The target is nucleoid-associated protein WIGBR5260 from Wigglesworthia glossinidia brevipalpis.

Target sequence: MNKLMKQAQKIQEKMKLIQEEISKLEAIGESGAGLVKIKLNGSRYCNYVKIDNSLLKDKEMLEDLIVAAFNDAIRRISEIQQEKIASVSSSIQIPEGFKMPF

Starting antibody Fv, numbered sequentially along each chain: VH: QVQLVQSGAEVKKPGASVKVSCKASGYTIAEYKTNWMRQAPGQGLEWMGWIRPQRGKITYADKFQGRVTFTLDTSISTAYMELSRLRSDDTAVYYCARGGKFGPIDYALAIWGQGTLVTVSS VL: DVVMTQSPLSLPVTLGQPASISCRSSQSLQLKPGINLLHWYLQKPGQSPQLLIYEASNRASGVPDRFSGSGSGTDFTLKISRVEAEDVGVYYCMQSFGGRYTFGQGTKLEIK

Predicted complex (target, then binder):
């Protein structure tokens, strides 16, 4: 009982650090073969948007590509977060029935 | 397998309305624009407009503004085109096509329905 | 509105011979160098249109390499290096600039 509780506390502390690292991860989503680029972090905060000047001539395409780049960035940040979680899970031993905080 | 399947042929009288359905399979219909075209007998293709559910935006070609309505039912993956106050020169094959998501290639209408003949006669 | 003009409107061709179809737009379709918002379709008899060429020069999936597209700005060309029987139909160019689409009048290709 005491050994299981100490192991759970150690895992919980490590998971907190992982959550902090995950929130700082960044990804760049792209659309139109790079015509729009959007950077998000793990907290889903948008750090910047870059738009190719040629799109200023085509508002409809610009709006579509902005949506696509955001969705691509969300997909990429989710993949990076999932990879980080998988890497940590393989490096620690998790007791049966322990719930991941993320 | 990406596919668009349209409703069957219709015969209407002048002044009536027609509603053509376009059912999508193999993709999420809400993620793409659905375009509508028509082709009168022996004539060329004519663009009628598109609907994009993700942006809540609809664009009608000027010629059809005020007579055409596009709708979408995402629960059954089906787009609709309704044309009202029909005239004999509205007799045509009506097509839906998928386009507009990820950039210039998506604006090239790559996936078309089989067409729906609408005949307007008195 | 962007006007798309095709020539010729009727194109009789002998089997195995080349064919060429011209499409001209009333304004530039060039978004940037290397990206022209011009597409080509084939409508075979009794069928829906099918995409042949997108962005002026890129073959769509499954399209034979005897089809090629070229041009930029306002002048575009579709070429068939050797016409086969299954190439019969009406060819359309279409522009997609500004989210409002316009088709050319069509070119009817027939085997003579």
């Amino acid at each position: 009982m005491n050994k299981l509780m100490k192991q759970a506390q150690k895992i919980q502390e490590k998971m907190k650090l992982i959550q902090e690292e995950i929130s700082k991860l960044e990804a760049i989503g792209e659309s139109g073969a790079g015509l729009v680029k959007i950077k998000l972090n793990g907290s889903r905060y948008c750090n910047y948007v870059k738009i190719d000047n040629s799109l200023l001539k085509d508002k409809e395409m610009l709006e579509d590509l902005i949506v696509a780049a955001f969705n691509d960035a969300i997909r990429r940040i989710s993949e990076i977060q999932q990879e980080k979680i998988a890497s940590v899970s393989s490096s620690i031993q998790i007791p049966e029935g322990f719930k991941m905080p993320f | 397998q990406v596919q668009l399947v349209q409703s069957g042929a219709e015969v209407k009288k002048p002044g009536a309305s027609v509603k053509v359905s376009c059912k999508a399979s193999g993709y999420t219909i809400a993620e793409y624009k659905t375009n509508w075209m028509r082709q009168a007998p022996g004539q060329g293709l004519e663009w009628m407009g598109w609907i994009r559910p993700q942006r809540g935006k609809i664009t009608y070609a000027d010629k059809f503004q005020g007579r055409v309505t596009f709708t979408l039912d995402t629960s059954i993956s089906t787009a609709y085109m309704e044309l009202s106050r029909l005239r004999s020169d509205d007799t045509a094959v009506y097509y839906c096509a998928r386009g507009g998501k990820f950039g210039p290639i998506d604006y090239a209408l790559a996936i078309w329905g089989q067409g729906t003949l609408v005949t307007v006669s008195s | 509105d962007v006007v798309m003009t095709q020539s010729p409107l009727s194109l009789p061709v002998t089997l195995g011979q080349p064919a060429s179809i011209s499409c001209r737009s009333s304004q530039s379709l060039q978004l940037k160098p290397g990206i022209n918002l011009l597409h080509w379709y084939l409508q075979k008899p009794g069928q829906s249109p099918q995409l042949l060429i997108y962005e002026a020069s890129n073959r769509a999936s499954g399209v034979p390499d005897r089809f090629s597209g070229s041009g930029s700005g306002t002048d575009f060309t579709l070429k068939i290096s050797r016409v086969e029987a299954e190439d019969v139909g009406v060819y359309y160019c279409m522009q997609s600039f500004g989210g409002r689409y316009t088709f050319g009048q069509g070119t009817k290709l027939e085997i003579k």

All structures and effects reported here are computed predictions, not measurements.

## Variant 1: heavy R52D/K57N

In CDR-H2, heavy Arg52 forms a salt bridge with target Asp64, and heavy Lys57 pairs with target Glu60 and Glu63. With R52D/K57N, the variant ranks lower than the parent sequence, here the starting design. Neither new residue can be placed reliably. Removing positive charge and adding a carboxylate beside an acidic helix is a plausible cause.

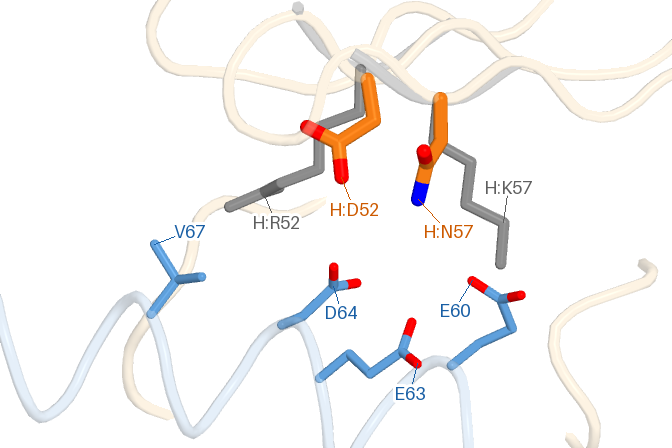
Heavy R52D/K57N overlaid on the parent pose, with old side chains gray, new ones orange, and target Glu60, Glu63, Asp64 and Val67 blue. These views use one predicted model apiece and draw its polar contacts as dashes; the text counts only contacts that most of the models share.

## Variant 2: heavy R52N

Heavy R52N replaces the arginine paired with target Asp64 by a short, neutral amide. The variant ranks higher and becomes the parent sequence. Asn52 hydrogen-bonds to Asp64, and heavy Arg55 now packs against that aspartate, although heavy Lys57 loses its bridge to target Glu63. The smaller residue may leave Arg55 more room while preserving a polar contact.

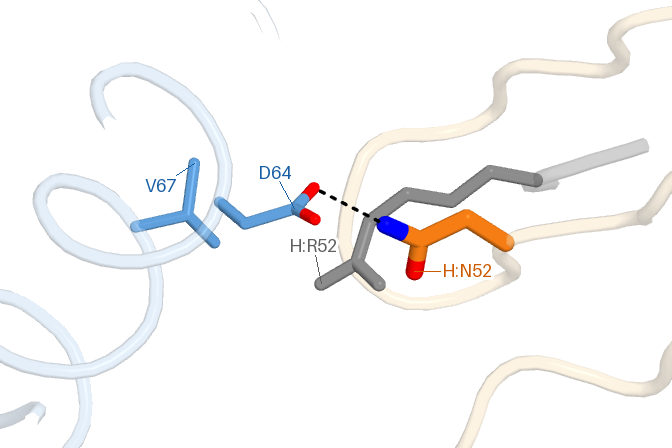
Heavy R52N with target Asp64 and Val67.

## Variant 3: heavy R55K

Heavy Arg55 in CDR-H2 bridges to target Glu60, Glu63 and Asp64 and lies against Glu63, Asp64 and Val67. R55K ranks lower and is dropped. Lysine keeps the glutamate bridges but loses the Asp64 bridge and the packing, suggesting that charge alone cannot replace the broad guanidinium group.

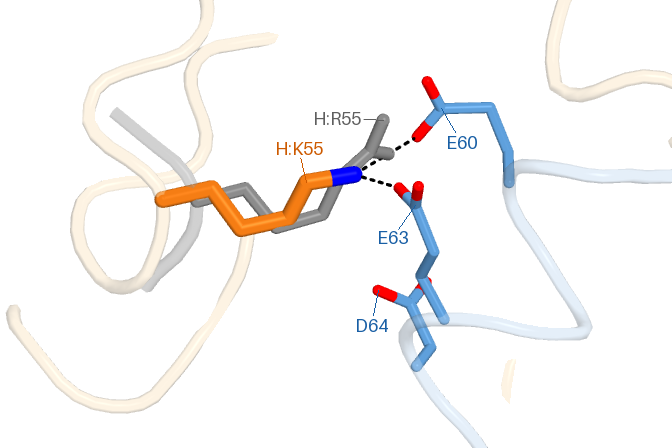
Heavy R55K with target Glu60, Glu63 and Asp64, the parent overlaid on the new pose.

## Variant 4: heavy Y107R/light S96T

Heavy Tyr107 in CDR-H3 packs against target Met61 and Asp64 and hydrogen-bonds to the latter, while light Ser96 in CDR-L3 grazes target Asp58. Together, Y107R/S96T ranks higher, and both edits are carried forward. Arg107 keeps the Met61 packing and forms a salt bridge with Asp58. Thr96 remains peripheral, and light Phe97 stops packing against Asp58. The new charge pair is a likely contributor, though the edits are not tested separately.

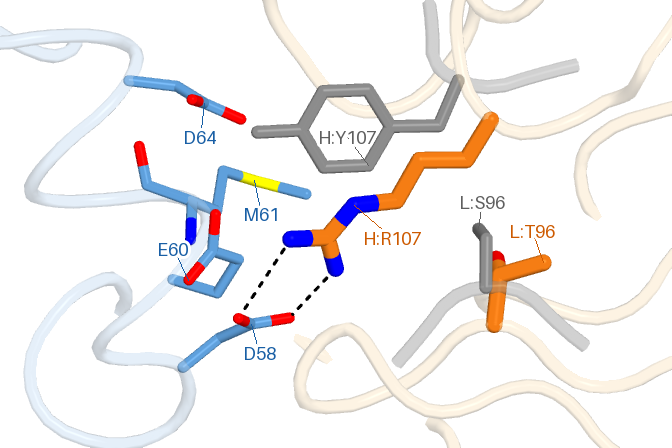
Heavy Y107R/light S96T with target Asp58, Glu60, Met61 and Asp64.

## Variant 5: light L31V

Light Leu31 in CDR-L1 rests against target Ser54 and Met61 and makes a backbone hydrogen bond to target Lys57. L31V ranks far lower, so leucine stays. Valine retains only the Met61 contact. Other packing rearranges: heavy Phe102 leaves target Ala68, heavy Pro104 trades target Met61 for Gly32 and Ala33, and light Lys32 trades target Ser54 for Leu35. The shorter, β-branched side chain probably seats the loop less well.

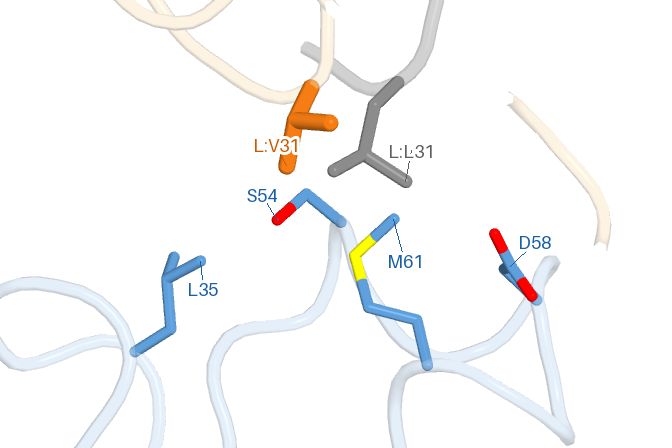
Light L31V with target Leu35, Ser54, Asp58 and Met61.

## Variant 6: heavy P104W/light K32Y

Heavy Pro104 in CDR-H3 contacts target Met61, while light Lys32 in CDR-L1 pairs with target Asp52 and packs against Ser54. P104W/K32Y ranks about level with the parent sequence, which is retained. Tyr32 keeps only the Ser54 packing, and Trp104 just reaches target Leu65.

Light Leu31 and Leu37 lose packing with target Ser54 and Met61, respectively. Gains in CDR-H3 may offset these losses: heavy Phe102 meets target Val67, and heavy Gly103 forms a main-chain hydrogen bond with target Gly32.

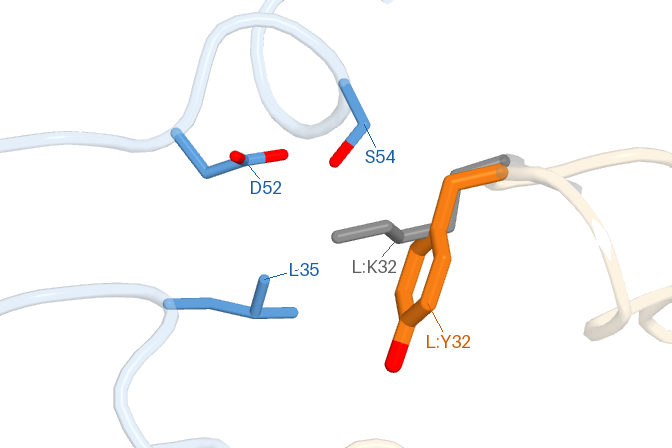
Light K32Y with target Leu35, Asp52 and Ser54.

## Variant 7: light K32H/F97Y

Light K32H/F97Y alters the lysine contacting target Asp52 and Ser54 and the CDR-L3 phenylalanine lying against target Lys57. The pair ranks lower and is set aside. His32 packs against target Leu35 instead, and Tyr97 only brushes target Asp58. Light Leu31 loses its backbone hydrogen bond, and heavy Lys57 comes near the like-charged target Lys59. A looser hold around target Lys57 may matter, since variant 6 also gives up the Asp52 bridge without ranking lower.

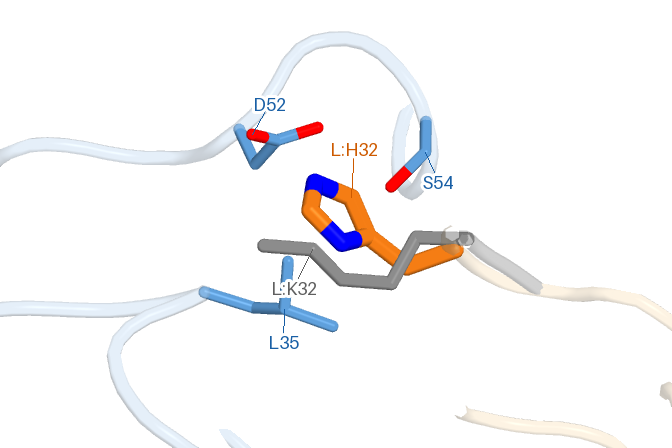
Light K32H with target Leu35, Asp52 and Ser54, the parent overlaid on the new pose.

## Variant 8: heavy Q54L/R107S

Heavy Gln54 in CDR-H2 makes marginal contact with target Asn71, whereas heavy Arg107 engages target Asp58 and Met61. Q54L/R107S ranks lower, leaving the parent sequence unchanged. Neither replacement contacts the target consistently, though light Phe97 regains its packing against Asp58. Losing the arginine is probably the larger cost, given how little Gln54 touches.

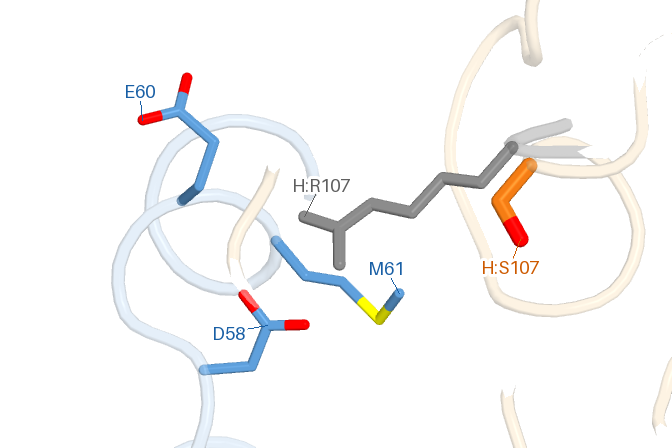
Heavy R107S with target Asp58, Glu60 and Met61.

## Variant 9: heavy R55Y

Heavy R55Y puts an aromatic ring where arginine spans target Glu60, Glu63, Asp64 and Val67. The result ranks far lower and is not kept. Tyrosine hydrogen-bonds to Asp64 and packs against Val67 but cannot form salt bridges. The steeper fall than with lysine suggests that positive charge is central here.

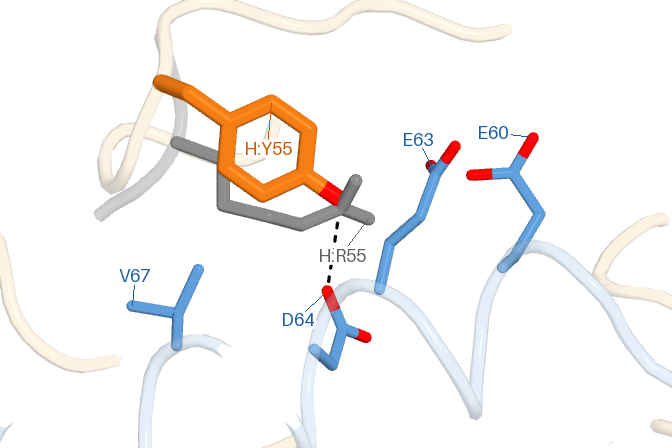
Heavy R55Y with target Glu60, Glu63, Asp64 and Val67.

## Variant 10: heavy W50N

Heavy Trp50 in CDR-H2 lies against target Glu60. The rank is essentially unchanged by W50N, and the parent sequence stands. Asn50 has no persistent target contact. Glu60 loses its bridges to heavy Arg55 and Lys57 and pairs with heavy Arg107, an exchange that may cushion the loss of the ring.

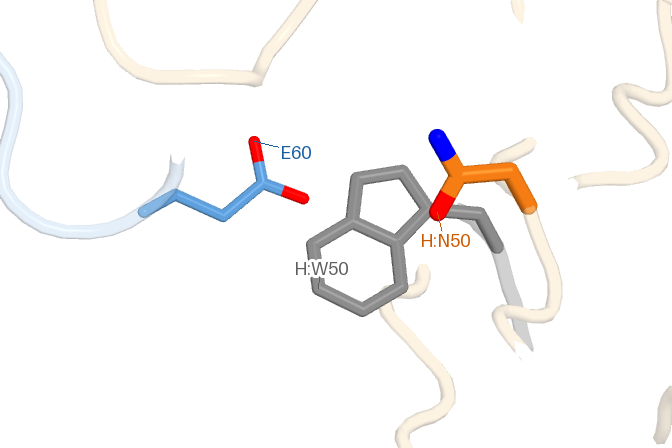
Heavy W50N with target Glu60.

## Variant 11: heavy W50M/N52R

Heavy W50M/N52R replaces the tryptophan against target Glu60 and the asparagine bonded to target Asp64. This combination ranks lower and is discarded. Met50 makes no lasting contact, while Arg52 packs against Glu60 and bridges to both Glu60 and Asp64. Variants 2 and 10 point to the restored arginine as the likelier cause, so added salt bridges need not improve a design.

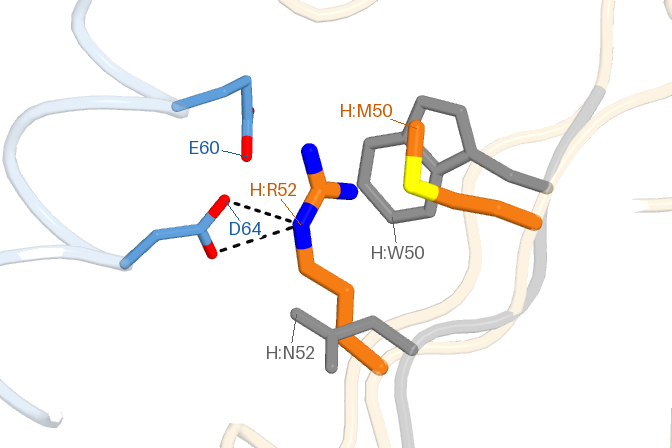
Heavy W50M/N52R with target Glu60 and Asp64.

## Variant 12: heavy R55H/G103L

Heavy Arg55 engages the target's acidic helix, and heavy Gly103 in CDR-H3 lightly touches target Met61 and Leu65. With R55H/G103L the design ranks far lower, and neither edit is adopted. His55 merely grazes target Val67, Leu103 finds no stable partner, and heavy Pro104 gains packing with target Gly32. A short, largely neutral histidine probably cannot satisfy the carboxylates, consistent with the other edits at 55. Replacing the flexible glycine may add to the cost.

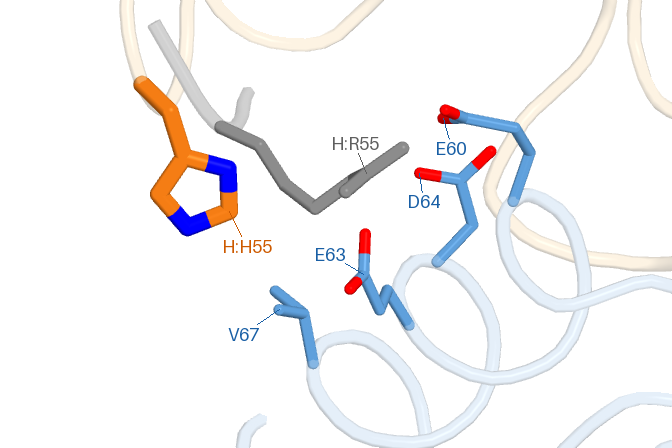
Heavy R55H with target Glu60, Glu63, Asp64 and Val67.

## Variant 13: heavy R107H/light G99K

Heavy Arg107 contacts target Asp58 and Met61, and light Gly99 in CDR-L3 skims target Asp58 and Glu60. R107H/G99K ranks far lower and is dropped. The pose shifts, and neither new residue holds a target contact. Heavy Trp50 leaves target Glu60, light Leu31 and Phe97 release target Lys57, and heavy Lys101 approaches the like-charged target Arg75. Either the lost arginine or the added bulk at light 99 could drive the displacement.

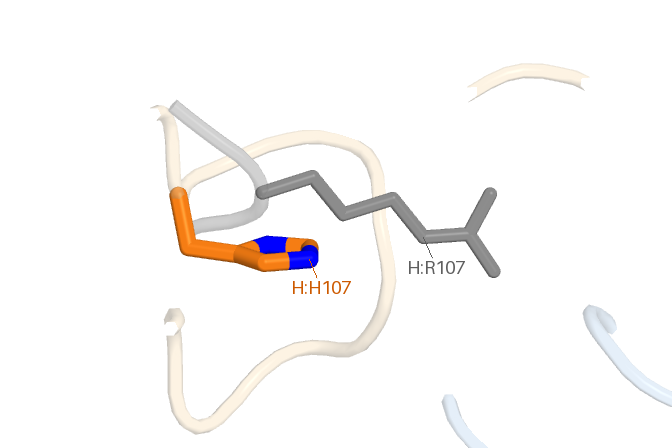
Heavy R107H, the parent overlaid on the new pose, with no target residue near enough to draw.

## Variant 14: heavy N52Y/R107I

Heavy N52Y/R107I changes the asparagine bonded to target Asp64 and the arginine contacting target Asp58 and Met61. The parent sequence ranks higher than this variant and is retained. Tyr52 packs against Asp64 without the hydrogen bond, and Ile107 scarcely reaches Met61. Light Leu31 also loses Met61, while light Phe97 gains Asp58. More hydrophobic residues appear to suit this acidic surface poorly, although each edit's share is unresolved.

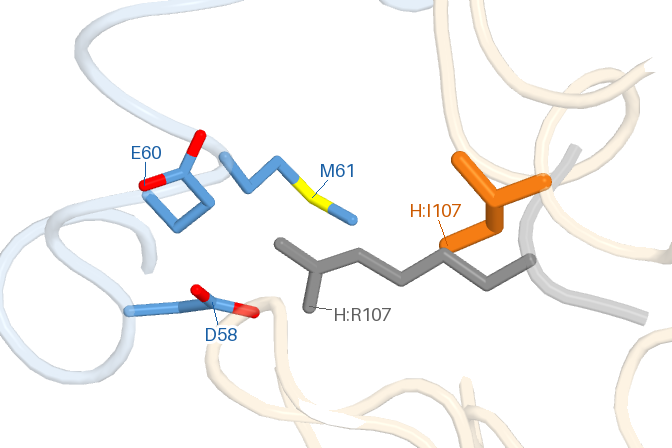
Heavy R107I with target Asp58, Glu60 and Met61.

## Variant 15: heavy R107K

Heavy R107K conserves the charge of the residue that bridges to target Asp58 and packs against Met61. It ranks lower, so arginine remains. Lysine makes the same contacts, which therefore do not explain the difference.

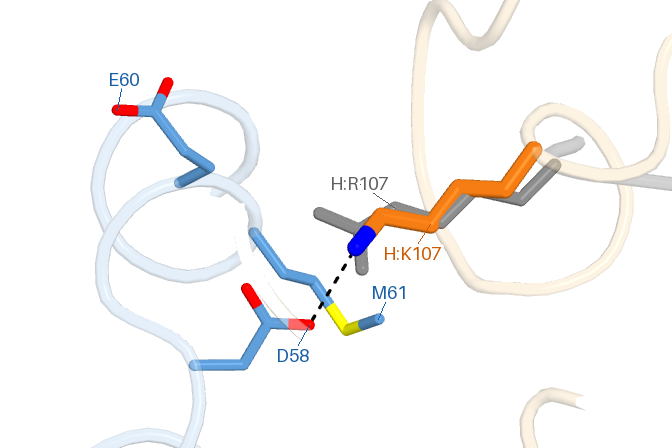
Heavy R107K with target Asp58, Glu60 and Met61.

## Variant 16: heavy P104S/light G98R

Heavy Pro104 packs against target Met61, and light Gly98 in CDR-L3 makes a backbone hydrogen bond to target Asp58. P104S/G98R ranks higher, and both edits are kept. Arg98 preserves that bond, packs against Asp58 and hydrogen-bonds to the backbone of target Lys57, while heavy Arg107 gives up its Asp58 bridge.

Ser104 only brushes target Gly32 and Leu65, but heavy Gly103 gains a main-chain hydrogen bond with Gly32, and heavy Phe102 adds packing against target Asp64 and Val67. The gain may come from the new arginine, from a CDR-H3 freed of proline, or from both.

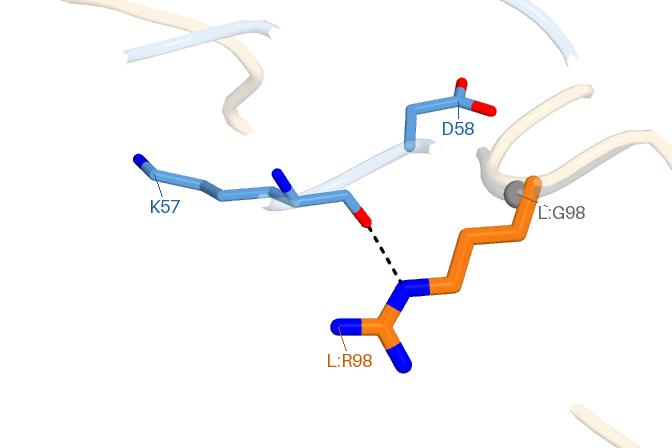
Light G98R with target Lys57 and Asp58.

## Final design

Variant 16 is the best overall and ranks far higher than the start. It carries heavy R52N/P104S/Y107R and light S96T/G98R, and its interface is predicted with confidence.

Final sequence: VH: QVQLVQSGAEVKKPGASVKVSCKASGYTIAEYKTNWMRQAPGQGLEWMGWINPQRGKITYADKFQGRVTFTLDTSISTAYMELSRLRSDDTAVYYCARGGKFGSIDRALAIWGQGTLVTVSS VL: DVVMTQSPLSLPVTLGQPASISCRSSQSLQLKPGINLLHWYLQKPGQSPQLLIYEASNRASGVPDRFSGSGSGTDFTLKISRVEAEDVGVYYCMQTFRGRYTFGQGTKLEIK

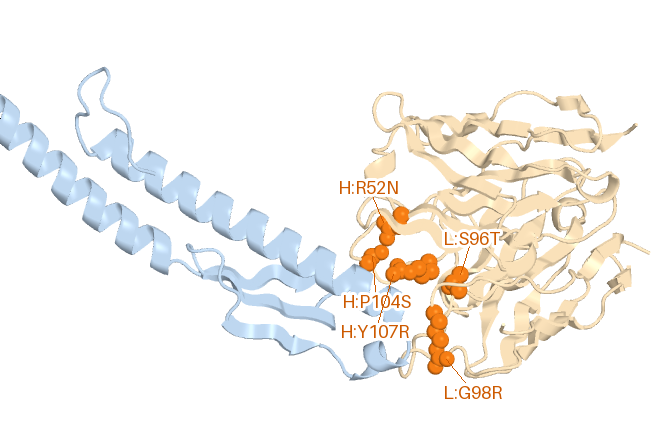
The final complex, with the target pale blue, the binder pale orange and side chains that differ from the start as orange spheres.

## What the target wants from a binder

The predictions favor well-placed arginines along the acidic stretch from target Asp58 to Asp64. Heavy Arg55 is the clearest case, combining bridges to Glu60, Glu63 and Asp64 with packing against Val67. Heavy Arg107 rests against target Met61 and, in the final model, joins heavy Lys33 in pairing with Asp64. Lysine ranks lower at both 55 and 107. Heavy 52 is different, favoring a small, neutral hydrogen-bonding asparagine over arginine.

Around these charges, the favored design has leucine at light 31 against target Ser54 and Met61, and phenylalanines at light 97 and heavy 102 for further packing. Light Arg98 and heavy Ser104 are supported only as a pair, while heavy Trp50 appears replaceable.

The predictions argue against replacing heavy Arg55 or Arg107, shortening light Leu31 to valine, or making CDR-H2 acidic opposite the target's carboxylates.